The surface covered by this binder combines strands, neighbouring loops and one face of a helix on a putative bacterial endonuclease. It offers charged side chains, exposed backbone and a hydrophobic patch. The binder is a nanobody, numbered sequentially along its chain rather than by an antibody scheme. Every binding verdict here comes from evaluating a predicted structure, so neither structures nor outcomes are measured.

Target sequence: MPSSEWFLYLIRCSGGQLYTGITTDVERRFSEHKSGKGAKFLRGKGPLELVFQQQVGDRSAASRTEVRVKKMSKSDKEKMIISGTIKPAQT

Starting nanobody: EVQLVESGGGLVQPGGSLRLSCAASGFTSSDLTMSWVRQAPGKGLEWVATILLKTGNADYVDSVKGRFTISRDNAKKSLYLQMNSLRAEDTAVYYCAKLGASRGGGGYRGQGTLVTVSS

The predicted pose of the binder on its target:
Amino acid sequence: MPSSEWFLYLIRCSGGQLYTGITTDVERRFSEHKSGKGAKFLRGKGPLELVFQQQVGDRSAASRTEVRVKKMSKSDKEKMIISGTIKPAQT
Amino acid sequence: EVQLVESGGGLVQPGGSLRLSCAASGFTSSDLTMSWVRQAPGKGLEWVATILLKTGNADYVDSVKGRFTISRDNAKKSLYLQMNSLRAEDTAVYYCAKLGASRGGGGYRGQGTLVTVSS
């Protein structure tokens, strides 16, 4: 049986900020954020836009990717959105 | 249906200026930002600038800070890029764009307008 498939996603807030998250179901999680049932950081920051999503592997891989992406500058996140892919980790 | 039409590109000498325009249609009041991106010959797309449509607040890639200004006119549904102190490395096709994905990746951009900075 394959492991659960996790996605990394970015949400743009009405103030221009980018929020990084991971989930197994981007559509469901984004709907939760829009309705105010999601992350506290996003409450009151609507309307929200989903601006990036990518499958990143199992939960462990997704957690590592989330940490790396959260450390990126806003400019680097904007570049990631344009390219449509997360840069691989440096070795 | 989202439609974006860029204009204002051309040939300009180093140190010169151009103002790019984008006519935008099909966007709704829920759209938060618009961007300029560019593609130099033989290279990938580069993010240039993003503007928050409601406030006019903007952010830029470091290589253009102090030289380029993104602006918008919400009543005319237009986006602009004022480019000053142009350099050869600014040569590219410039696109106005709505970045991001809801289900399939990508976003919207127009056909682009070519800016050539050359002696």

In the starting model, the binder's CDR1 loop lies against target R12, P47 and E49, and CDR2 reaches target G15, G16 and K74. CDR3 meets target E49, Q53, I81 and I82, while the binder's framework residues V37, L45 and W47 rest on the helix.

## Mutant 1

Is the mutant with L32R, T50K, L52H and G100K predicted to gain or lose affinity compared with the starting design?

Result: It loses predicted affinity, and the starting design stays.

Originally, binder L32 packs against target P47 and E49, and binder L52 against target G15 and G16. Binder T50 grazes target R12 and E78, and binder G100 grazes target L50, V51 and I81. The mutant cannot be placed reliably, so its contacts are unknown. Adding positive charge near target R12 or the hydrophobic patch may be costly, but no single change can be blamed.

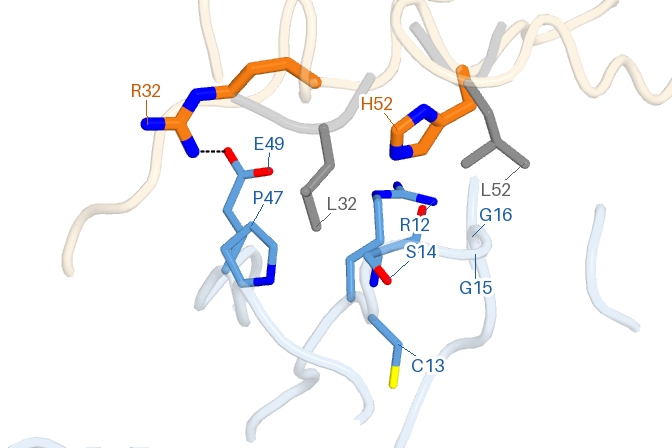
L32R and L52H near target G15, G16, P47 and E49, with old side chains in gray, new ones in orange and target residues in blue. Throughout, dashed lines are the polar contacts of just the one model drawn; the description keeps to bonds found in a majority of the models.

## Mutant 2

Is T33H a predicted upgrade over the starting design for binding?

Result: Yes, it is a predicted upgrade, and T33H is carried forward.

In CDR1, binder T33 simply rests against target R12. Histidine keeps that contact and hydrogen bonds to target E49 and the backbone of target C13, while its own backbone also bonds to E49. Its ring can both pack and form hydrogen bonds, which probably suits this polar site. Elsewhere, binder D31 is no longer close to the like charge of target E49, though packing on target P47 and G15 is lost.

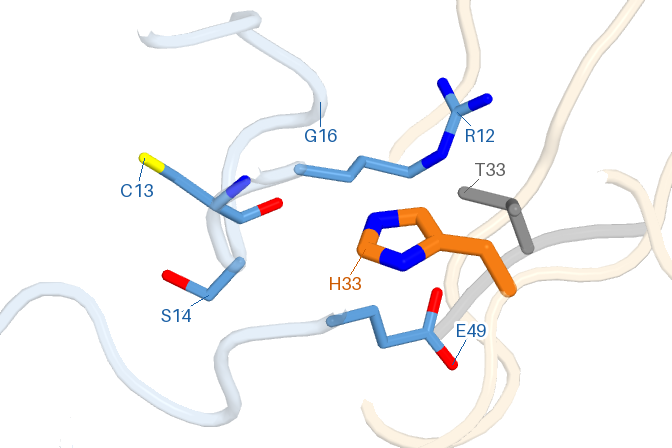
T33H beside target R12, C13 and E49.

## Mutant 3

Where does the mutant with S35T and L99A stand relative to the best design so far?

Result: It is ahead in predicted binding, and both changes are kept.

In CDR3, binder L99 lies against target I82, whereas the smaller A99 meets target V51 and binder A97 takes up contact with I82. In CDR1, S35 has no steady partner and T35 only brushes target R12. Binder L32 regains target P47, but binder K98 loses its salt bridge to target E49, and binder D31 is again near that acid. Less bulk at 99 may let CDR3 settle against the hydrophobic patch, although neither change is tested alone.

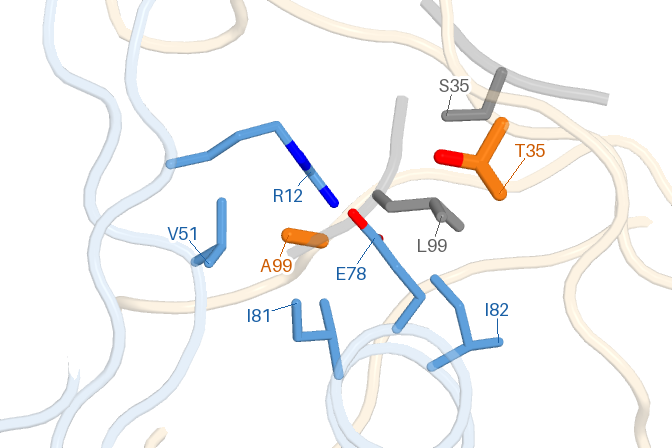
L99A and S35T with target R12, V51, I81 and I82.

## Mutant 4

Is predicted binding better after K98E, A101S, G105L and G107A, or not?

Result: Not better. It is predicted to be far worse, and the changes are dropped.

All four lie in CDR3. Beforehand, binder A101 packs against target L50 and V51 and bonds through its backbone to target Q53, while binder G107 pairs backbone to backbone with target I81 and I82. Binder K98 and G105 make only glancing contact. No dependable arrangement emerges for the mutant. Replacing glycines may disturb a loop that needs to lie close to the target.

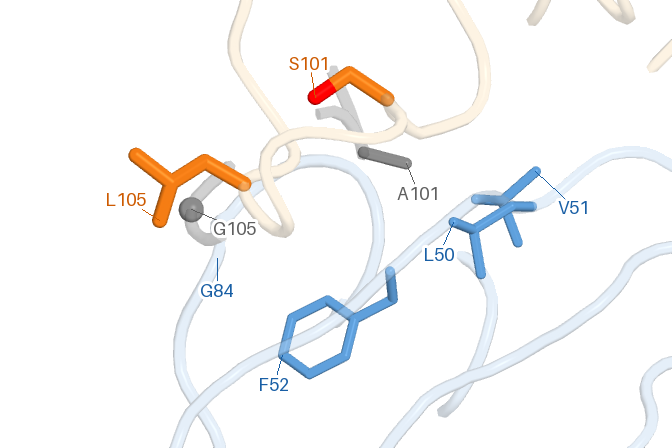
A101S and G105L near target L50, V51, F52 and G84, with the mutant laid onto the earlier design's pose.

## Mutant 5

Does the mutant with L32V and T50E gain or lose affinity against the best design so far?

Result: It loses a great deal of predicted affinity, and neither change is kept.

Binder L32 had covered target P47 and E49, with its backbone bonded to E49, and binder T50 in CDR2 had leaned on target R12. The mutant's position on the target is uncertain. Valine may be too short to replace leucine, and glutamate, though it could pair with R12, may be repelled by nearby target E78.

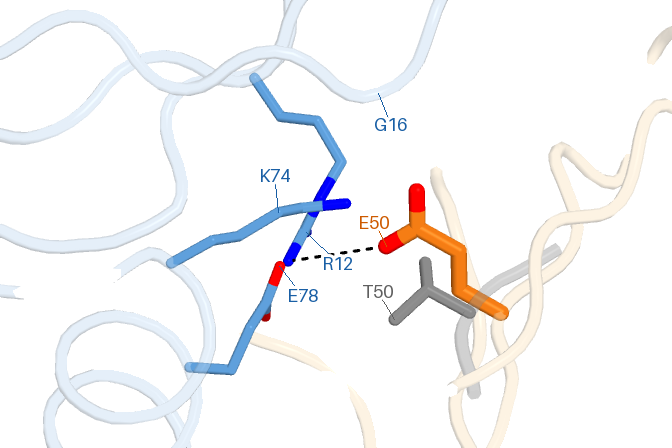
T50E among target R12, G16, K74 and E78.

## Mutant 6

Is the combination of L52N, D59N, S102T and R103K an upgrade over the best design so far?

Result: Yes, it is an upgrade in modelled binding, and all four changes are carried forward.

In CDR2, binder L52 packs against target S14, whereas N52 hydrogen bonds to its backbone. Binder N57 also gains a bond to the backbone of target G15. Small amides plausibly suit this loop's exposed peptide groups. D59N trades a salt bridge with target K74 for packing.

In CDR3, binder K103 lies against target F7 and Q53, where R103 had no lasting contact, and position 102 still only skims Q53. Binder L45 also picks up target S83. The gain belongs to the set as a whole.

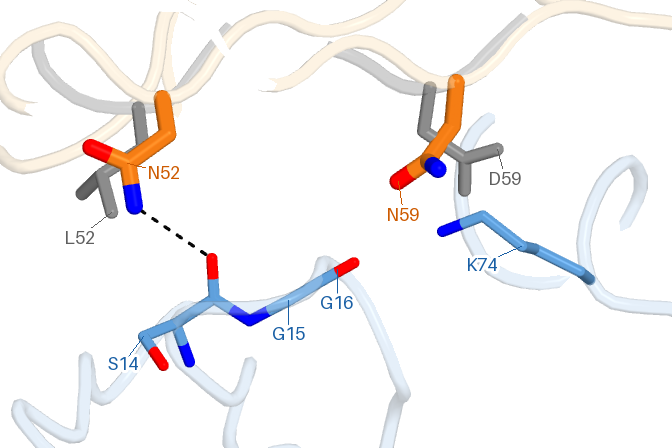
D59N and L52N beside target S14, G15, G16 and K74.

## Mutant 7

Where do H33D, N57K, K103R and G105R leave the binder relative to the best design so far?

Result: Far behind in predicted binding, so none is kept.

Binder D33 forms a salt bridge with target R12, but replaces histidine's side-chain hydrogen bond to target E49 with a close like charge. Binder K57 loses the bond to target G15, R103 leaves target F7 and Q53, and R105 finds no steady partner. Binder N52 also loses its bond to target S14. These losses apparently outweigh the new salt bridges, including one from binder K98 to target E49.

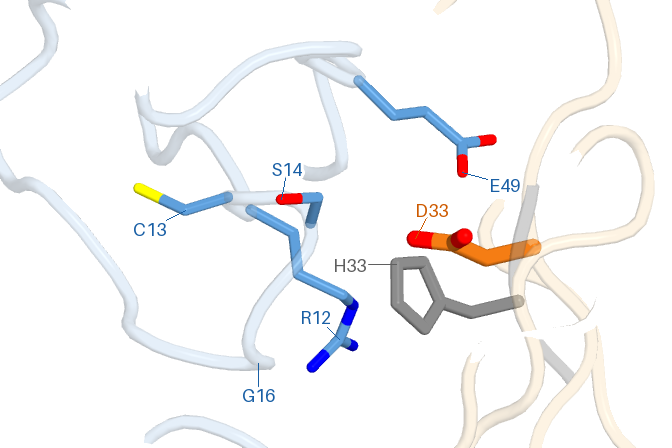
H33D with target R12, C13 and E49.

## Mutant 8

Is binding better after L32Y, H33A, T50R and K103S, or not?

Result: No, computed binding is much worse, and the changes are discarded.

The original residues all touch the target: binder L32 at P47 and E49, H33 at R12 and E49, T50 at R12, and K103 at F7 and Q53. The prediction offers no trustworthy placement for the mutant. Alanine cannot supply histidine's side-chain hydrogen bond, and arginine at 50 may repel target R12, but their effects cannot be separated.

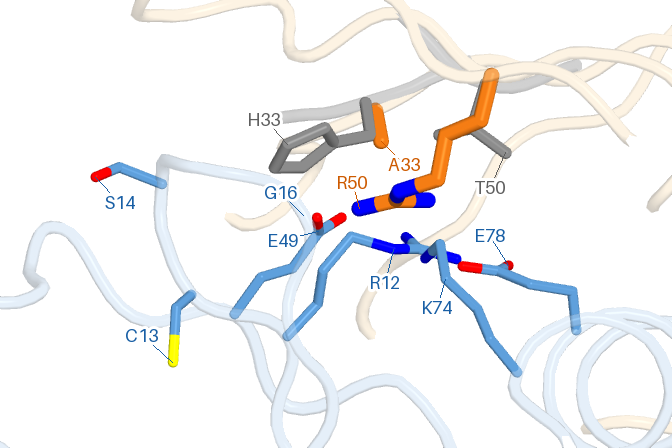
T50R and H33A near target R12, E49, K74 and E78, with the mutant laid onto the earlier design's pose.

## Mutant 9

Does H33Y gain or lose affinity compared with the best design so far?

Result: It loses predicted affinity by a wide margin, so H33 stays.

Tyrosine still packs against target R12 and bonds to the backbone of target C13 and S14, but histidine's side-chain and backbone bonds to target E49 vanish. Binder L45, T50 and N57 also lose their respective contacts with target S83, R12 and G15. This lone change suggests that a ring is not enough: the longer side chain may shift the binder out of register.

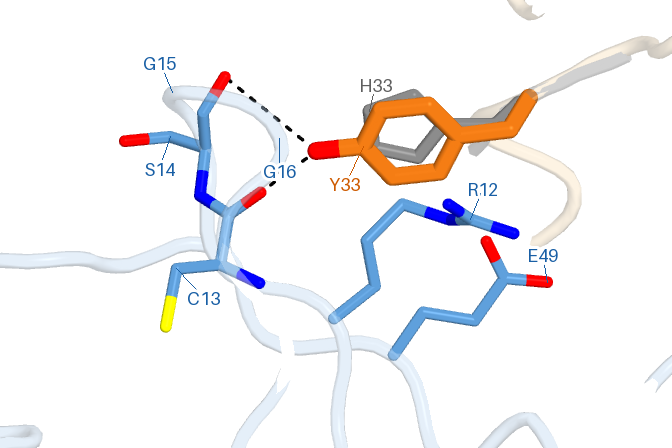
H33Y beside target R12, C13, S14 and E49.

## Mutant 10

Is N59D an upgrade over the best design so far?

Result: No, it is a sideways move in predicted binding, and N59 stays.

Aspartate keeps the packing against target K74 and restores the salt bridge, and binder L45 gains contact with target I82. However, hydrogen bonds from binder N57 to target G15 and from binder G104 to target Q53 disappear. The gains and losses may cancel, or the salt bridge may add little in competition with water.

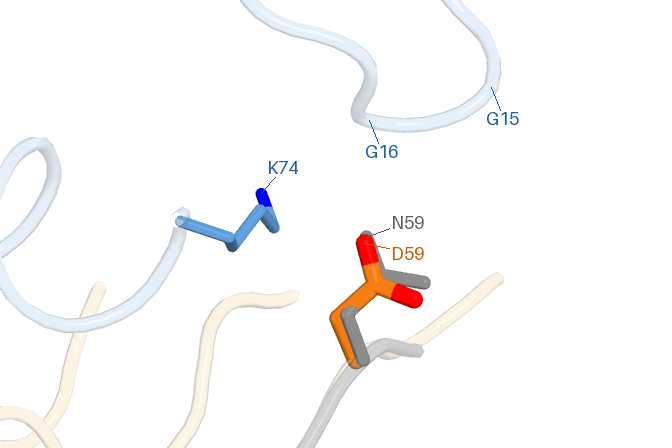
N59D near target G15, G16 and K74.

## Mutant 11

Where does the mutant with D31R and A101W stand against the best design so far?

Result: It falls far behind in modelled binding, and both changes are dropped.

Binder D31 in CDR1 sits near the like charge of target E49, so arginine looks chemically reasonable. Binder A101, however, lies against target L50 with its backbone bonded to target Q53, and tryptophan may not fit there. The mutant yields no reliable complex, so contacts cannot show which change does the harm.

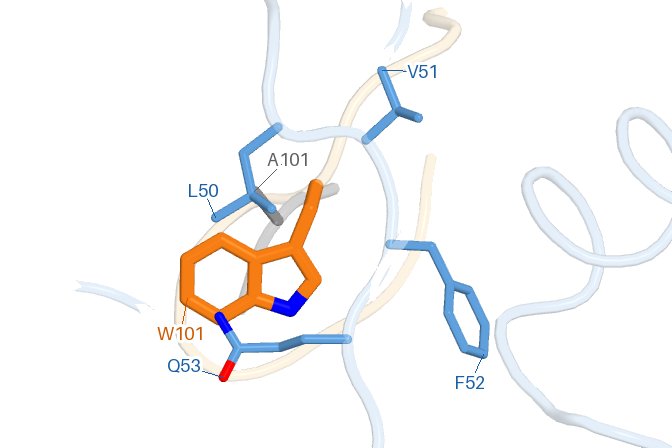
A101W with target L50, V51, F52 and Q53.

## Mutant 12

Is binding better after N59I, G100S, K103R and G106T, or not?

Result: It is predicted to be worse, and the best design so far is unchanged.

Binder I59 packs against target G16 instead of K74, S100 only brushes target V51 and F52, and R103 keeps lysine's contacts with target F7 and Q53. Binder T106 now rests on target S83, while binder L45 loses that contact and binder G107 loses its backbone bond to target I81. Added bulk at 106 may displace those contacts, though it is not tested alone.

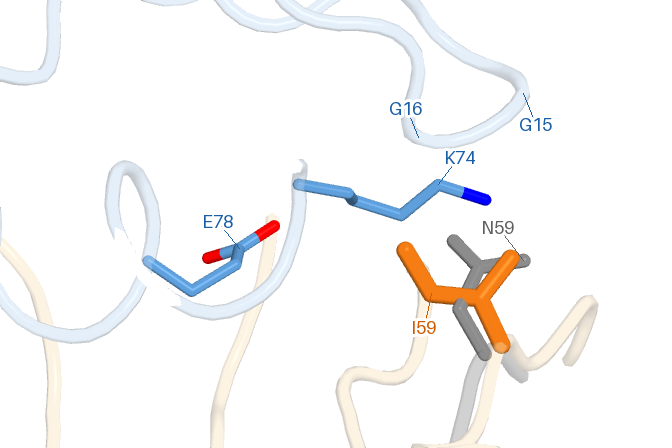
N59I among target G15, G16, K74 and E78.

## Mutant 13

Does N59E gain or lose affinity relative to the best design so far?

Result: Neither. Predicted affinity is about the same, and N59 is retained.

Where asparagine packs against target K74, glutamate forms a salt bridge with it and touches target G16, but also approaches the negative charge of target E78. Binder L45, T50 and G104 lose their respective contacts with target S83, R12 and Q53. As with aspartate, pairing with K74 brings no evident net benefit.

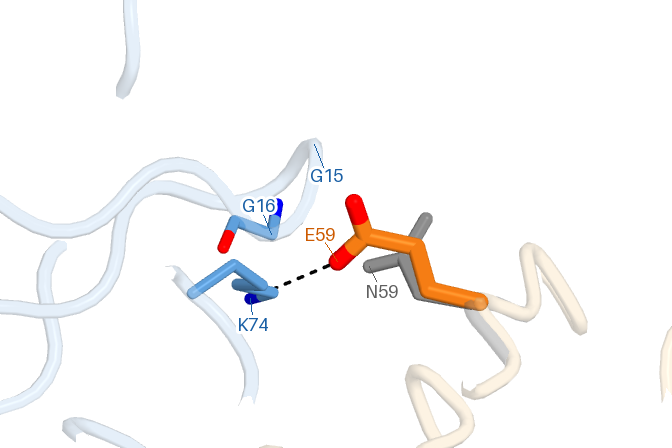
N59E beside target G15, G16 and K74.

## Mutant 14

Do L32E, H33W, G106T and G107Y add up to an upgrade?

Result: No, they are a large predicted downgrade, and none is kept.

Before the changes, binder L32 and H33 both hydrogen bond to target E49, binder G106 skims the end of the helix, and binder G107 bonds to the backbone of target I81 and I82. How the mutant would sit is unresolved. An acid beside target E49 and large rings at binder positions 33 and 107 are all plausible liabilities.

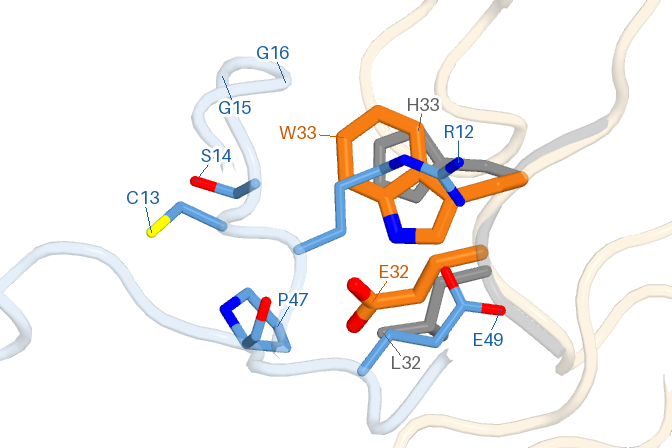
H33W and L32E near target R12, P47 and E49, with the mutant laid onto the earlier design's pose.

## Mutant 15

Where does the mutant with N57S, T102S, K103R and G105P stand relative to the best design so far?

Result: It trails far behind in computed binding and is set aside.

None of the new residues holds a steady contact. Binder position 57 loses its bond to target G15, 103 leaves target F7 and Q53, and 102 and 105 no longer graze Q53. Binder N59 switches from target K74 to the backbone of G15. Serine may be too short at 57, and proline may restrict the shape of CDR3.

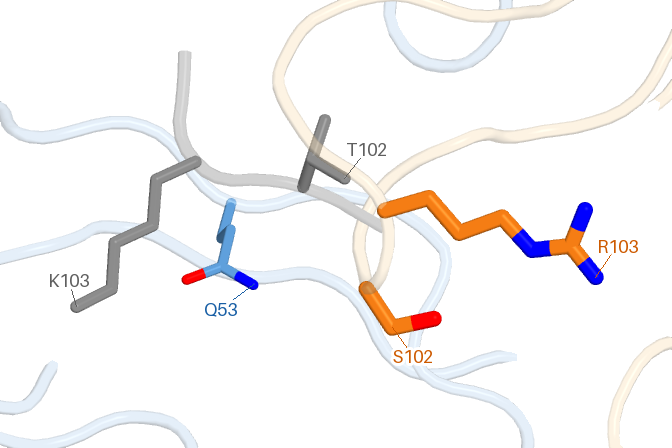
K103R and T102S near target Q53, with the old binder laid onto the new pose.

## Mutant 16

Is binding better after G105Y, or not?

Result: Not better. It is expected to be far worse, so G105 stays.

Binder G105 only grazes target Q53, whereas tyrosine hydrogen bonds to target R12, packs against target I81 and I82, and pairs its backbone with that of I81. Meanwhile, binder L32 and H33 lose their backbone bonds to target E49, and binder L45 leaves target S83. The new local contacts seem to come at the expense of the wider fit.

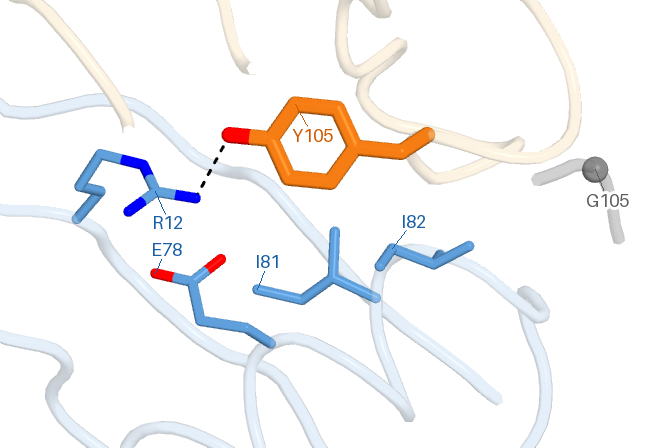
G105Y with target R12, E78, I81 and I82, with the old binder laid onto the new pose.

## The design and its target

The overall best is mutant 6, which carries T33H, S35T, L52N, D59N, L99A, S102T and R103K. It is predicted to bind far better than the start, and its interface is modelled with confidence.

Final sequence: EVQLVESGGGLVQPGGSLRLSCAASGFTSSDLHMTWVRQAPGKGLEWVATINLKTGNANYVDSVKGRFTISRDNAKKSLYLQMNSLRAEDTAVYYCAKAGATKGGGGYRGQGTLVTVSS

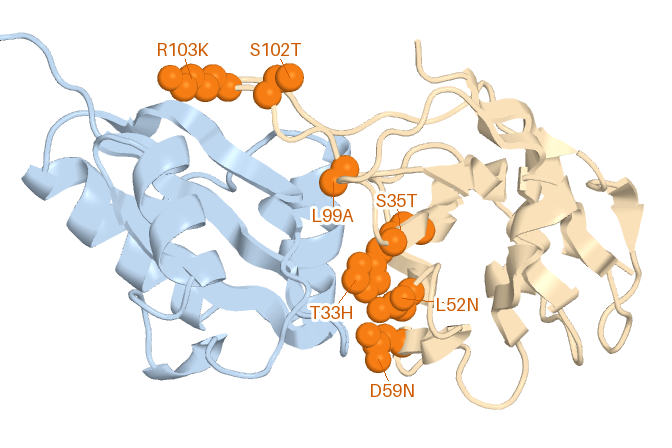
The whole final complex, with the target in pale blue, the binder in pale orange and side chains that differ from the start as orange spheres.

The predictions favor histidine at binder position 33, packing against target R12 and hydrogen bonding to target E49. This is the clearest preference, since single changes place it above both threonine and tyrosine. They also favor keeping binder L32 against target P47 and a small, uncharged T50 against target R12, though that evidence comes from combined changes.

In CDR2, the favored design offers asparagines at 52 and 57 to the backbone of target S14 and G15, while position 59 accepts N, D or E about equally. Its framework L45 and W47, never varied, cover the helix. In CDR3, it sets alanines at 97, 99 and 101 against target I82, V51 and L50, and lysine at 103 against target F7 and Q53. Binder G104 and G107 supply backbone bonds to the strand and helix.

The predictions argue against tyrosine at binder position 105 and, less directly, against charge at 32 or 50, an acid at 33, and added bulk at 101, 106 or 107. Overall, they favor a close fit that preserves the hydrogen bonds across this surface over an extra salt bridge or large side chain that disturbs them.